# Mutating a nanobody against a bacterial macro domain-containing protein

The target is a bacterial macro domain-containing protein, or possibly one domain of it: MKAKIRVRKSSLIDFTDVSAWVCFMPEDLKIEGDLNSAIIQSAGSELDEYIVDTFYKPKPGDVFHAPSFGAPVDHLFFAIIPEWEGGFNEEMQELSRCYRNCLELAKEKNVSDIAFPALGADKLKFPQNRAVRIALYAIIEEASAPLETVYIMCKDDKSYKSYIDKLTMLKEHRH

The starting nanobody, numbered sequentially rather than by an antibody scheme: EVQLVESGGGLVQAGGSLRLSCVASGITISNDELAWYRQPPGNERDWVATIDKGSTFYADSVKGRFTVSRDNAKNTLYLQMNSLEPEDTATYYCWDFDRAIWGQGTLVTVSS

Folding the sequences together gives this model.
């Protein structure tokens, strides 16, 4: 049974009516950006130690699970994303693996609902239309029981419209 | 059989108001994510508004003029359109994201 897909306009950290949050991180695990900093701060210092102890040799496409610690959800998933270098280094395939591996791991953990932040072109230099397509294609194909709902959290109107329009287009072609 | 049926379209003068309805049959839409789209003559279908539980979202071109709502008792999605302008002329469609179903459309023509 396929999961429901919900596109929302809200910051990820303000959306606590969900079992899991996804945090996109670079390969070097450097915590940069307001969203990632807020996630780490919400979970507290125990998460920092957990990352050092368990996130072994991260590569683009890898996904790591962590307990939420102080964060107001049950699970945290950290997906290691590539930096866009023109599309010749399998960046699209690596990003697709981030979504697919995250959804598979969430299903293994018996997670019922999970929220992804909307990844746009201005972060890690991915073209926005490609990032949107990769996310939705992977989610539509992989999101199934025990997952019931997958959320995509957009911070602004432009991102929201990009995701909602692409979702409609992909779903009307996939009967 | 599952259907979405729009009604309430017609000819209206600029500055006027119109209320569109989308009645669902064969399904209950109270927990579904629903949207209105519109297709102007000779153009592509364009997103207008979305309702998901208690949350509503609007395209910039209609904010403040259009209101999407749902009546669960009547299994009906509504679009209240105020301060209509000629550029609002389009066929309006309801869309259910969860079931991937379009309605047949209702034509709105706004004359100056």
């Amino acid at each position: 049974m396929k999961a429901k897909i919900r596109v929302r306009k809200s910051s990820l950290i303000d959306f606590t009516d969900v079992s899991a949050w996804v945090c996109f991180m670079p390969e070097d695990l450097k915590i940069e950006g307001d969203l990632n900093s807020a996630i780490i701060q919400s979970a507290g210092s125990e998460l920092d130690e957990y990352i050092v102890d368990t996130f072994y040799k991260p590569k683009p496409g890898d996904v790591f699970h962590a307990p939420s610690f102080g964060a107001p959800v049950d699970h945290l998933f950290f997906a290691i994303i590539p930096e866009w270098e023109g599309g010749f280094n399998e960046e699209m395939q690596e990003l697709s693996r981030c979504y697919r591996n995250c959804l598979e791991l969430a299903k293994e953990k018996n997670v019922s609902d999970i929220a992804f932040p909307a990844l746009g072109a201005d972060k890690l230099k991915f073209p926005q239309n490609r990032a949107v397509r990769i996310a939705l294609y992977a989610i539509i194909e992989e999101a199934s029981a025990p997952l019931e709902t997958v959320y995509i959290m957009c911070k602004d109107d432009k991102s929201y419209k990009s995701y909602i329009d692409k979702l409609t287009m992909l779903k009307e072609h996939r009967h | 059989e599952v259907q979405l049926v729009e009604s309430g379209g017609g000819l209206v003068q600029a500055g006027g108001s119109l209320r569109l309805s989308c009645v669902a049959s064969g399904i209950t839409i109270s927990n579904d994510e629903l949207a209105w789209y519109r297709q102007p003559p000779g153009n592509e279908r364009d997103w207008v508004a979305t309702i998901d539980k208690g949350s509503t979202f609007y395209a910039d071109s209609v904010k403040g003029r259009f209101t999407v709502s749902r009546d669960n008792a009547k299994n009906t999605l509504y679009l209240q359109m105020n301060s209509l302008e000629p550029e609002d002329t389009a066929t309006y469609y309801c869309w259910d994201f969860d079931r991937a179903i379009w309605g047949q459309g209702t034509l709105v023509t706004v004359s100056s």

All structures and outcomes here are computed predictions, not measurements.

## Trp95→Asn/Phe97→Met/Asp98→Trp

In the nanobody's CDR3, Trp95 and Phe97 cover a helical stretch of the target from Ile164 to Glu172, while Asp98 forms a salt bridge with target Arg6. In this variant, the predicted interaction is greatly weakened. No reliable pose emerges, and the three effects cannot be separated. The starting design remains the reference, the best so far.

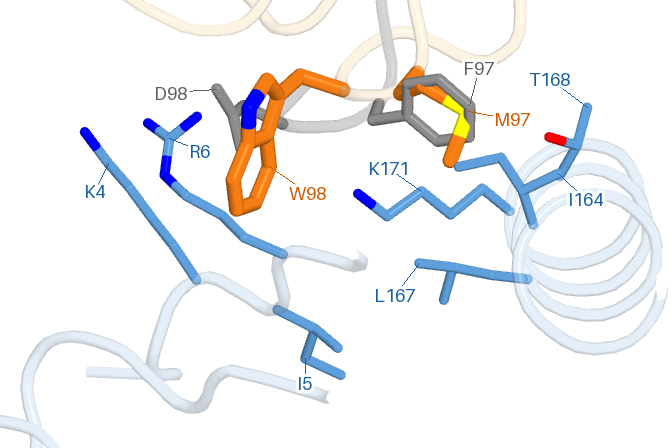
Phe97→Met/Asp98→Trp near target Arg6, Ile164 and Leu167, with old side chains gray, new ones orange and target residues blue. Dashes in these pictures mark polar contacts in a single prediction; the description keeps to bonds found in a majority of the models.

## Asp52→Leu/Trp95→Arg/Ala100→Lys

CDR2's Asp52 pairs with target Arg6 and Arg8, while Trp95 and Ala100 in CDR3 touch target Lys171. When these mutations are modeled, the complex is severely destabilized and has no dependable pose. Two new positive charges near Lys171 may contribute.

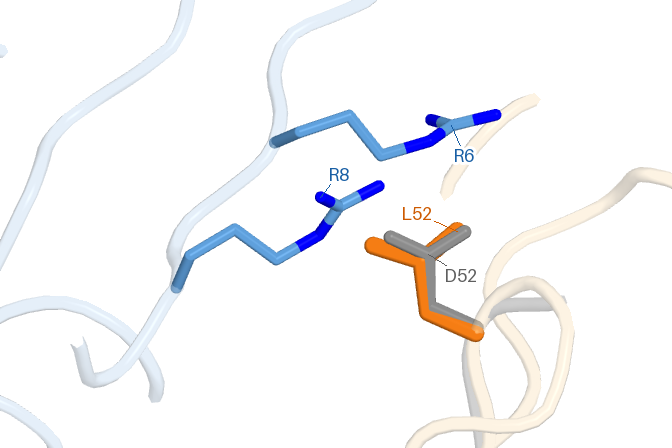
Asp52→Leu overlaid on the reference pose, beside target Arg6 and Arg8.

## Glu33→Lys

Glu33 in CDR1 lies against target Arg6, forming a salt bridge. The predicted call for lysine: far worse. The nanobody cannot be placed reliably, plausibly because an attraction to Arg6 becomes a repulsion.

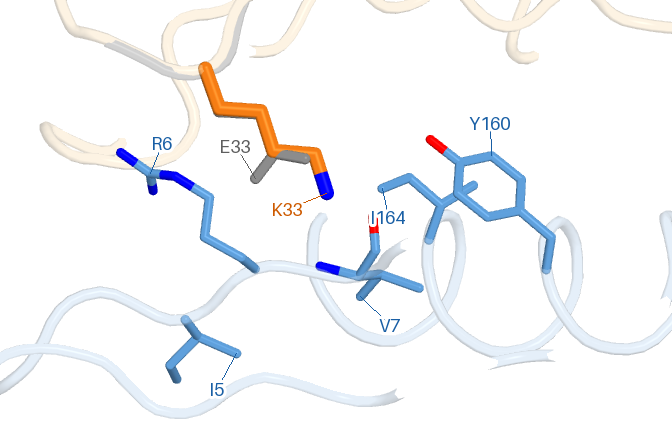
Glu33→Lys overlaid on the reference pose, near target Ile5, Arg6 and Val7.

## Ala100→Leu

The nanobody's small Ala100 rests against target Lys171. With leucine here, predicted affinity drops sharply. No convincing pose remains, so perhaps a bulky, branched hydrophobic group fits poorly beside that lysine.

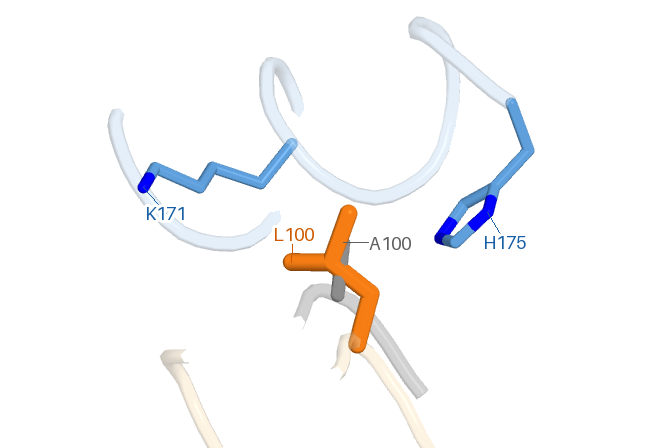
Ala100→Leu beside target Lys171 and His175.

## Asn31→Asp/Glu33→Trp/Ala100→Gln

CDR1 holds target Arg6 through Asn31's backbone hydrogen bond and Glu33's salt bridge, while Ala100 touches target Lys171. Given these mutations, the variant is expected to bind better than the reference, and it takes over that role.

Trp33 packs against target Arg6, Val7 and Leu167, Gln100 stays on Lys171, and Asp31 has no steady partner. Elsewhere, nanobody Ser55 gains a hydrogen bond to target Arg8, while framework Tyr37 loses its contacts. The broad tryptophan ring may help by spanning the target's strand and helix, though its contribution is not isolated.

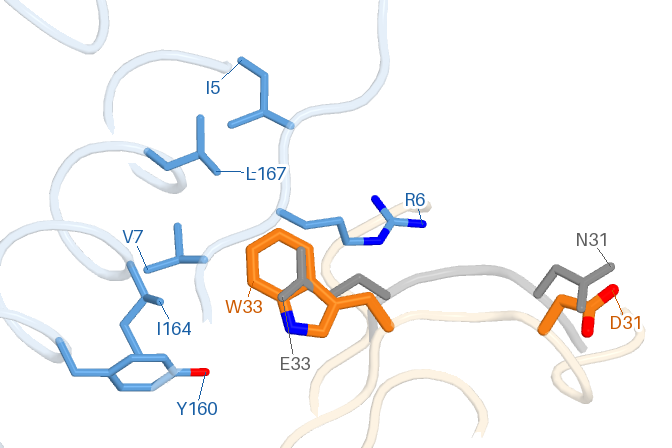
Asn31→Asp/Glu33→Trp near target Arg6, Val7 and Leu167.

## Asp52→Gly/Gln100→Ala

Asp52 now pairs with target Arg6 alone, and Gln100 leans on target Lys171. When both are trimmed, the modeled complex is stabilized, making this the new reference.

Gly52 makes no lasting contact, while the restored Ala100 touches target Lys171 and His175. Nanobody Tyr37 regains hydrogen bonds to Asp165 and Thr168, and Trp33 trades Val7 and Leu167 for Arg8. Smaller residues may let the surfaces settle together, outweighing the lost salt bridge.

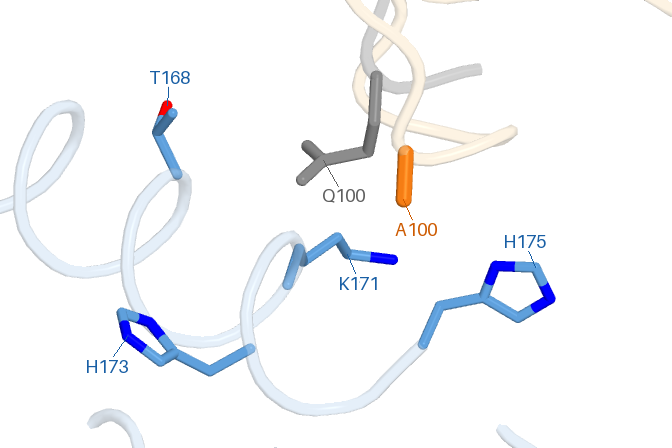
Gln100→Ala near target Lys171 and His175.

## Asp31→Tyr/Ser55→Asp

Asp31 only grazes target Arg6, and CDR2's Ser55 hydrogen-bonds to target Arg8. The predicted call: no real difference, so the reference stands. Tyr31 makes a backbone hydrogen bond to Arg6 and Asp55 a salt bridge to Arg8, gains possibly offset by lost bonds to target Lys9.

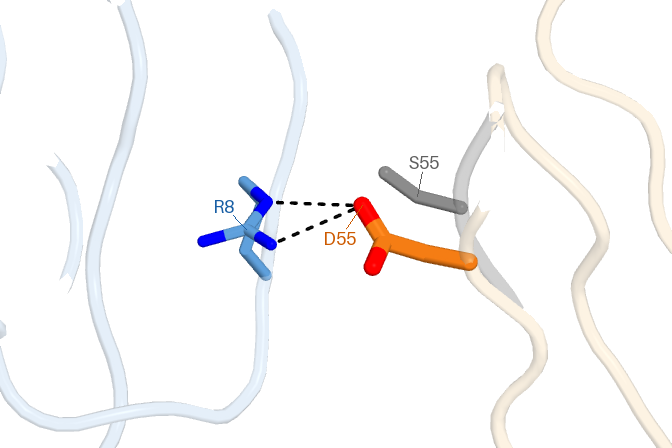
Ser55→Asp beside target Arg8.

## Trp95→Tyr

Trp95 hydrogen-bonds to target Thr168 and lies across Thr168, Lys171 and Glu172. With tyrosine in its place, predicted affinity plunges. Even this conservative swap leaves no trustworthy pose, suggesting that the site needs the indole's particular size and hydrogen-bond geometry.

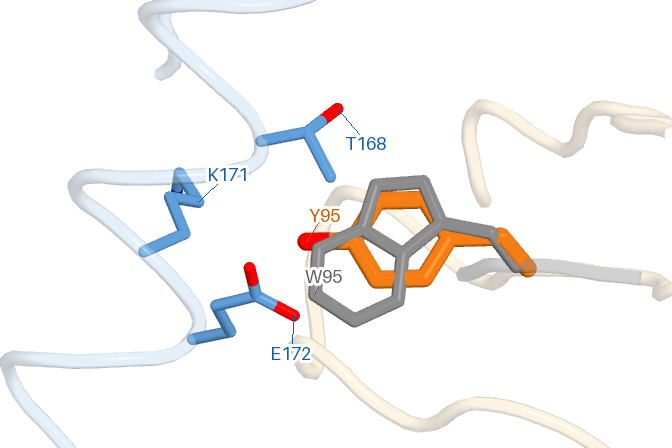
Trp95→Tyr overlaid on the reference pose, with target Thr168, Lys171 and Glu172.

## Asp31→Gly/Phe97→His

Asp31 has little contact, but Phe97 covers the target's hydrophobic Ile164 and Leu167. This variant is expected to bind far more weakly than the reference.

Gly31 remains peripheral. His97 keeps Leu167 and hydrogen-bonds to the backbone of target Ile5, but leaves Ile164, and nanobody Trp95 loses its hydrogen bond. A polar ring probably suits this greasy patch poorly, although glycine may also loosen CDR1.

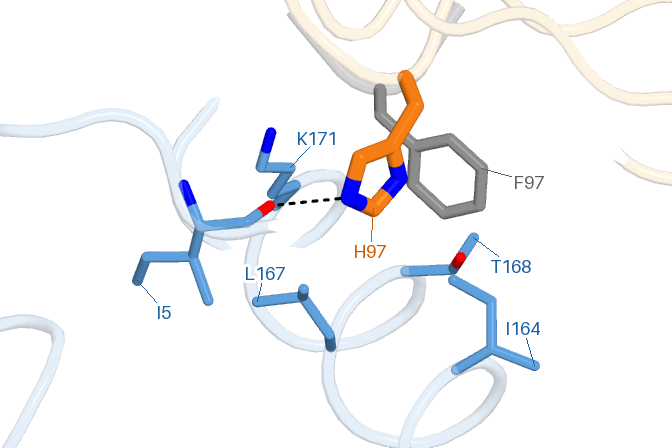
Phe97→His among target Ile5, Ile164, Leu167 and Lys171.

## Thr50→Ile

Thr50 in CDR2 hydrogen-bonds to target Tyr160. In the isoleucine variant, the computed interaction is much weaker, with no clear pose. Isoleucine lacks the hydroxyl and adds bulk, and either could be responsible.

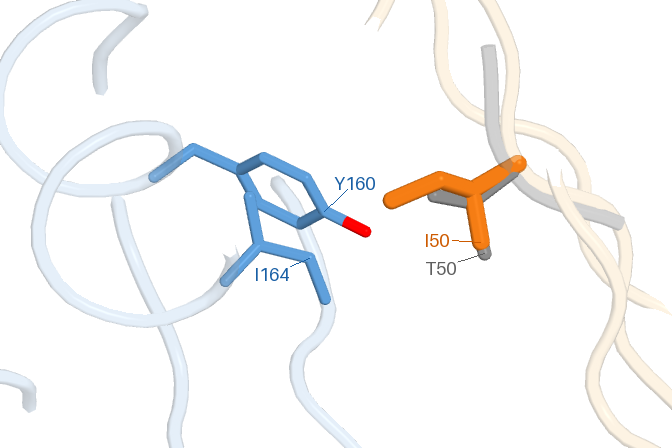
Thr50→Ile overlaid on the reference pose, near target Tyr160 and Ile164.

## Trp33→Leu

Trp33 sits against target Arg6 and Arg8. When leucine is modeled, the complex is about as stable, and tryptophan stays. Leu33 still touches Arg6, suggesting that an aromatic ring is dispensable here.

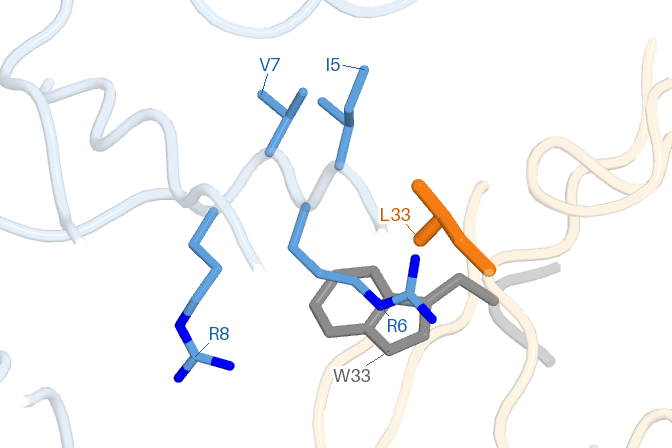
Trp33→Leu alongside target Ile5 through Arg8.

## Trp33→Tyr/Ser55→Trp/Trp95→His

Trp33 and Ser55 both meet target Arg8, while Trp95 spans Thr168, Lys171 and Glu172 on the target helix. The predicted call: far worse.

Tyr33 gains hydrogen bonds to target Tyr160 and the Val7 backbone, and Trp55 rests on Arg8, but His95 retains only its packing against Thr168. Since replacing Trp95 alone is so costly, it is the leading suspect.

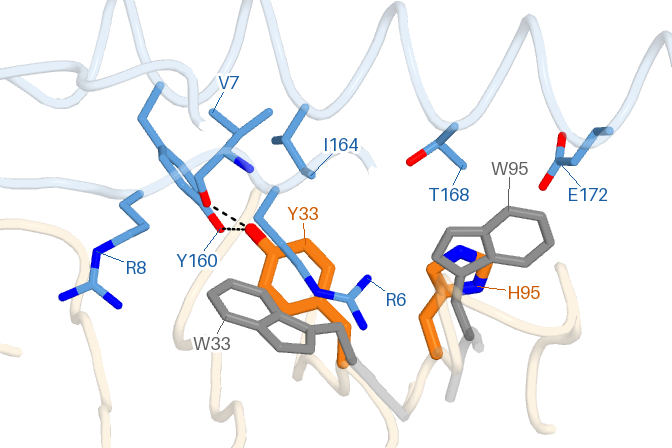
Trp33→Tyr/Trp95→His with target Arg6, Val7, Tyr160 and Thr168.

## Trp33→Gln/Ala59→Asn/Ala100→Thr

Trp33 contacts target Arg6 and Arg8, CDR2's Ala59 skims the target, and Ala100 meets target Lys171 and His175. With these mutations, predicted affinity is roughly preserved, and the reference is kept.

Gln33 touches Arg6 and hydrogen-bonds to the target backbone at Ile5 and Val7, perhaps compensating for the missing ring. Asn59 stays marginal, and Thr100 keeps Lys171.

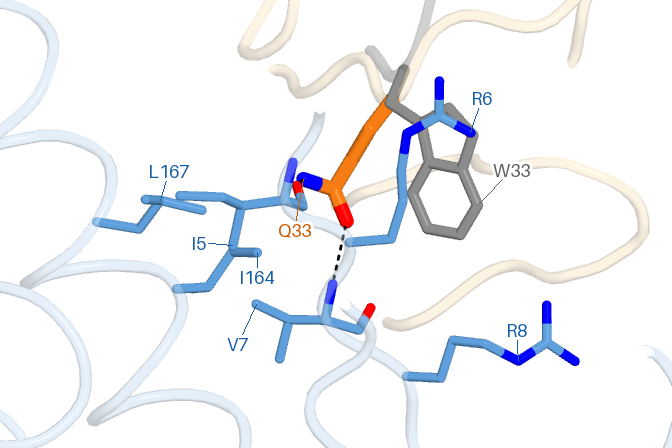
Trp33→Gln beside target Ile5, Arg6 and Val7.

## Trp95→Lys/Phe97→Ile

These two CDR3 rings pack along the target helix between Ile164 and Glu172. Without them, the variant is expected to fall far short of the reference. No credible pose is found, probably reflecting lost packing and perhaps a positive charge near target Lys171.

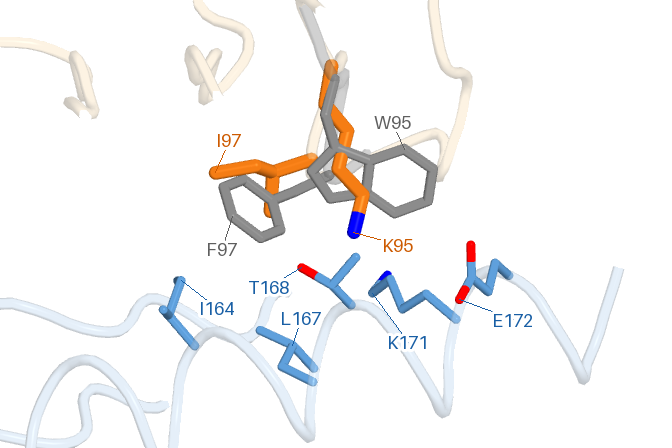
Trp95→Lys/Phe97→Ile overlaid on the reference pose, with target Leu167, Thr168 and Lys171.

## Phe57→Asn

Phe57 in CDR2 leans on target Arg8 and Lys9. In the asparagine variant, the predicted interaction is strengthened, and this becomes the reference.

Asn57 both packs against and hydrogen-bonds to target Tyr160. Nanobody Trp33 shifts from Arg8 toward Ile5 and Val7, and Asp31 gains a backbone hydrogen bond to Arg6. A compact polar partner seems to suit Tyr160 and may help CDR1 settle on the strand.

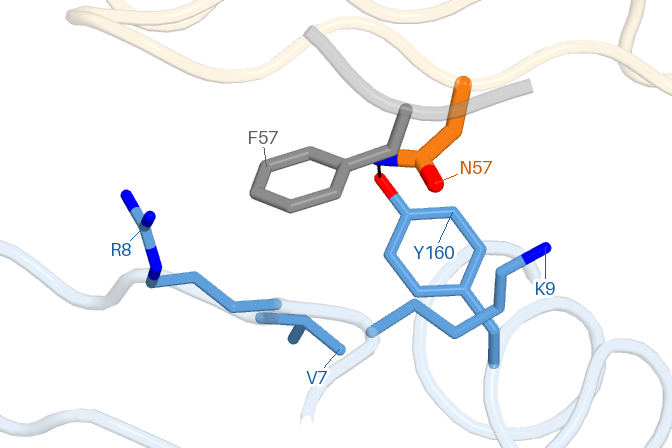
Phe57→Asn near target Arg8, Lys9 and Tyr160.

## Ser55→Gln/Asp98→Val

Ser55 now merely brushes target Arg8, whereas Asp98 forms a salt bridge with target Arg6. When this pair is modeled, the complex is destabilized. The nanobody docks differently, with Gln55 hydrogen-bonding to target Asp74 and Val98 grazing target Thr16. The lost salt bridge may have helped fix the orientation.

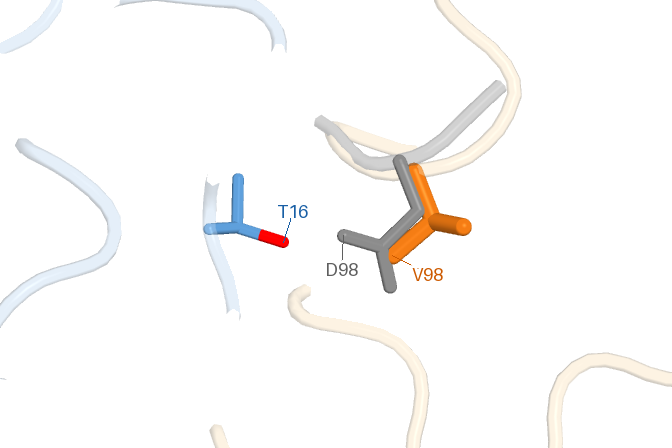
Asp98→Val near target Thr16, with the reference nanobody overlaid on the variant's pose.

## Asp32→Thr/Gly54→Arg/Phe97→Ile

Asp32 in CDR1 and Gly54 in CDR2 hardly reach the target's arginines, while Phe97 covers its Ile164 and Leu167. The predicted call: worse.

Thr32 and Arg54 find no steady partners, and Ile97 keeps only Leu167. Reduced packing could explain the decline, as could a more positive surface facing target Arg6 and Arg8.

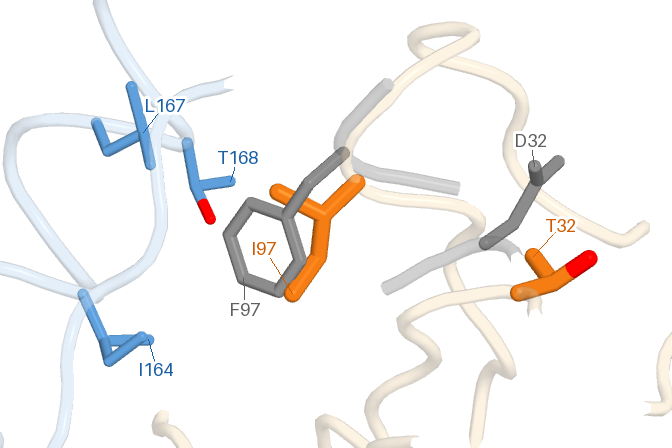
Asp32→Thr/Phe97→Ile with target Ile164, Leu167 and Thr168.

## Asn57→Glu

Asn57 is hydrogen-bonded to target Tyr160. With glutamate here, predicted affinity holds about level, so asparagine stays. Glu57 still touches Tyr160 and forms a salt bridge with target Lys9, but losing the hydrogen bond and sitting near target Asp157 may cancel that benefit.

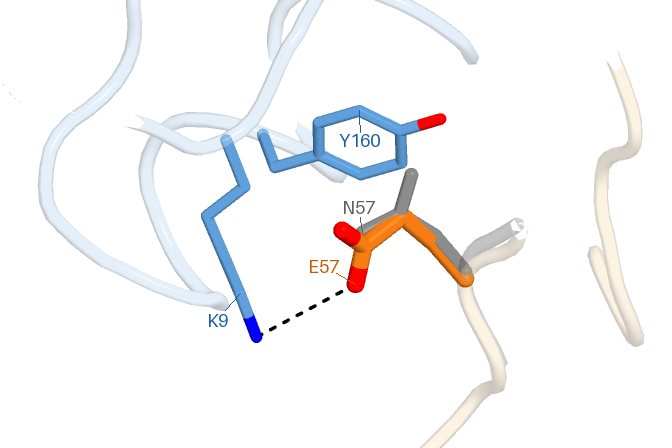
Asn57→Glu beside target Lys9 and Tyr160.

## What this target wants from a binder

The best design carries Asn31→Asp/Glu33→Trp/Asp52→Gly/Phe57→Asn, has a confidently modeled interface, and is predicted to bind far better than the start: EVQLVESGGGLVQAGGSLRLSCVASGITISDDWLAWYRQPPGNERDWVATIGKGSTNYADSVKGRFTVSRDNAKNTLYLQMNSLEPEDTATYYCWDFDRAIWGQGTLVTVSS

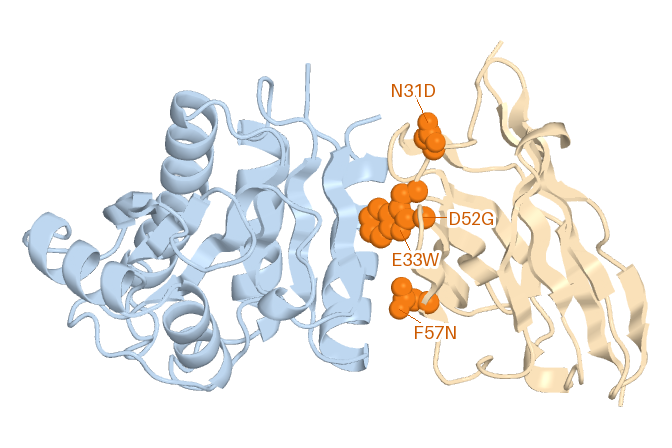
The final complex, with the target pale blue, the nanobody pale orange and side chains that differ from the start as orange spheres.

Against the target helix, the predictions favor large aromatics at nanobody positions 95 and 97. Every variant lacking Trp95 or Phe97 fares worse, though only Trp95 is tested alone. Framework Tyr37, Trp47 and Trp102 extend this packing, and Arg45 and Asp46 add salt bridges.

Around target Tyr160, they favor polar side chains: threonine at nanobody position 50, and asparagine or glutamate at 57. Along the target's basic strand, position 33 accepts tryptophan, leucine or glutamine, Asp98 appears worth keeping, and position 52 can shrink to glycine.

They argue against lysine at 33, isoleucine at 50 and leucine at 100, where alanine serves well. New hydrogen bonds and salt bridges bring no assured gain, especially when aromatic packing on the helix is lost alongside them.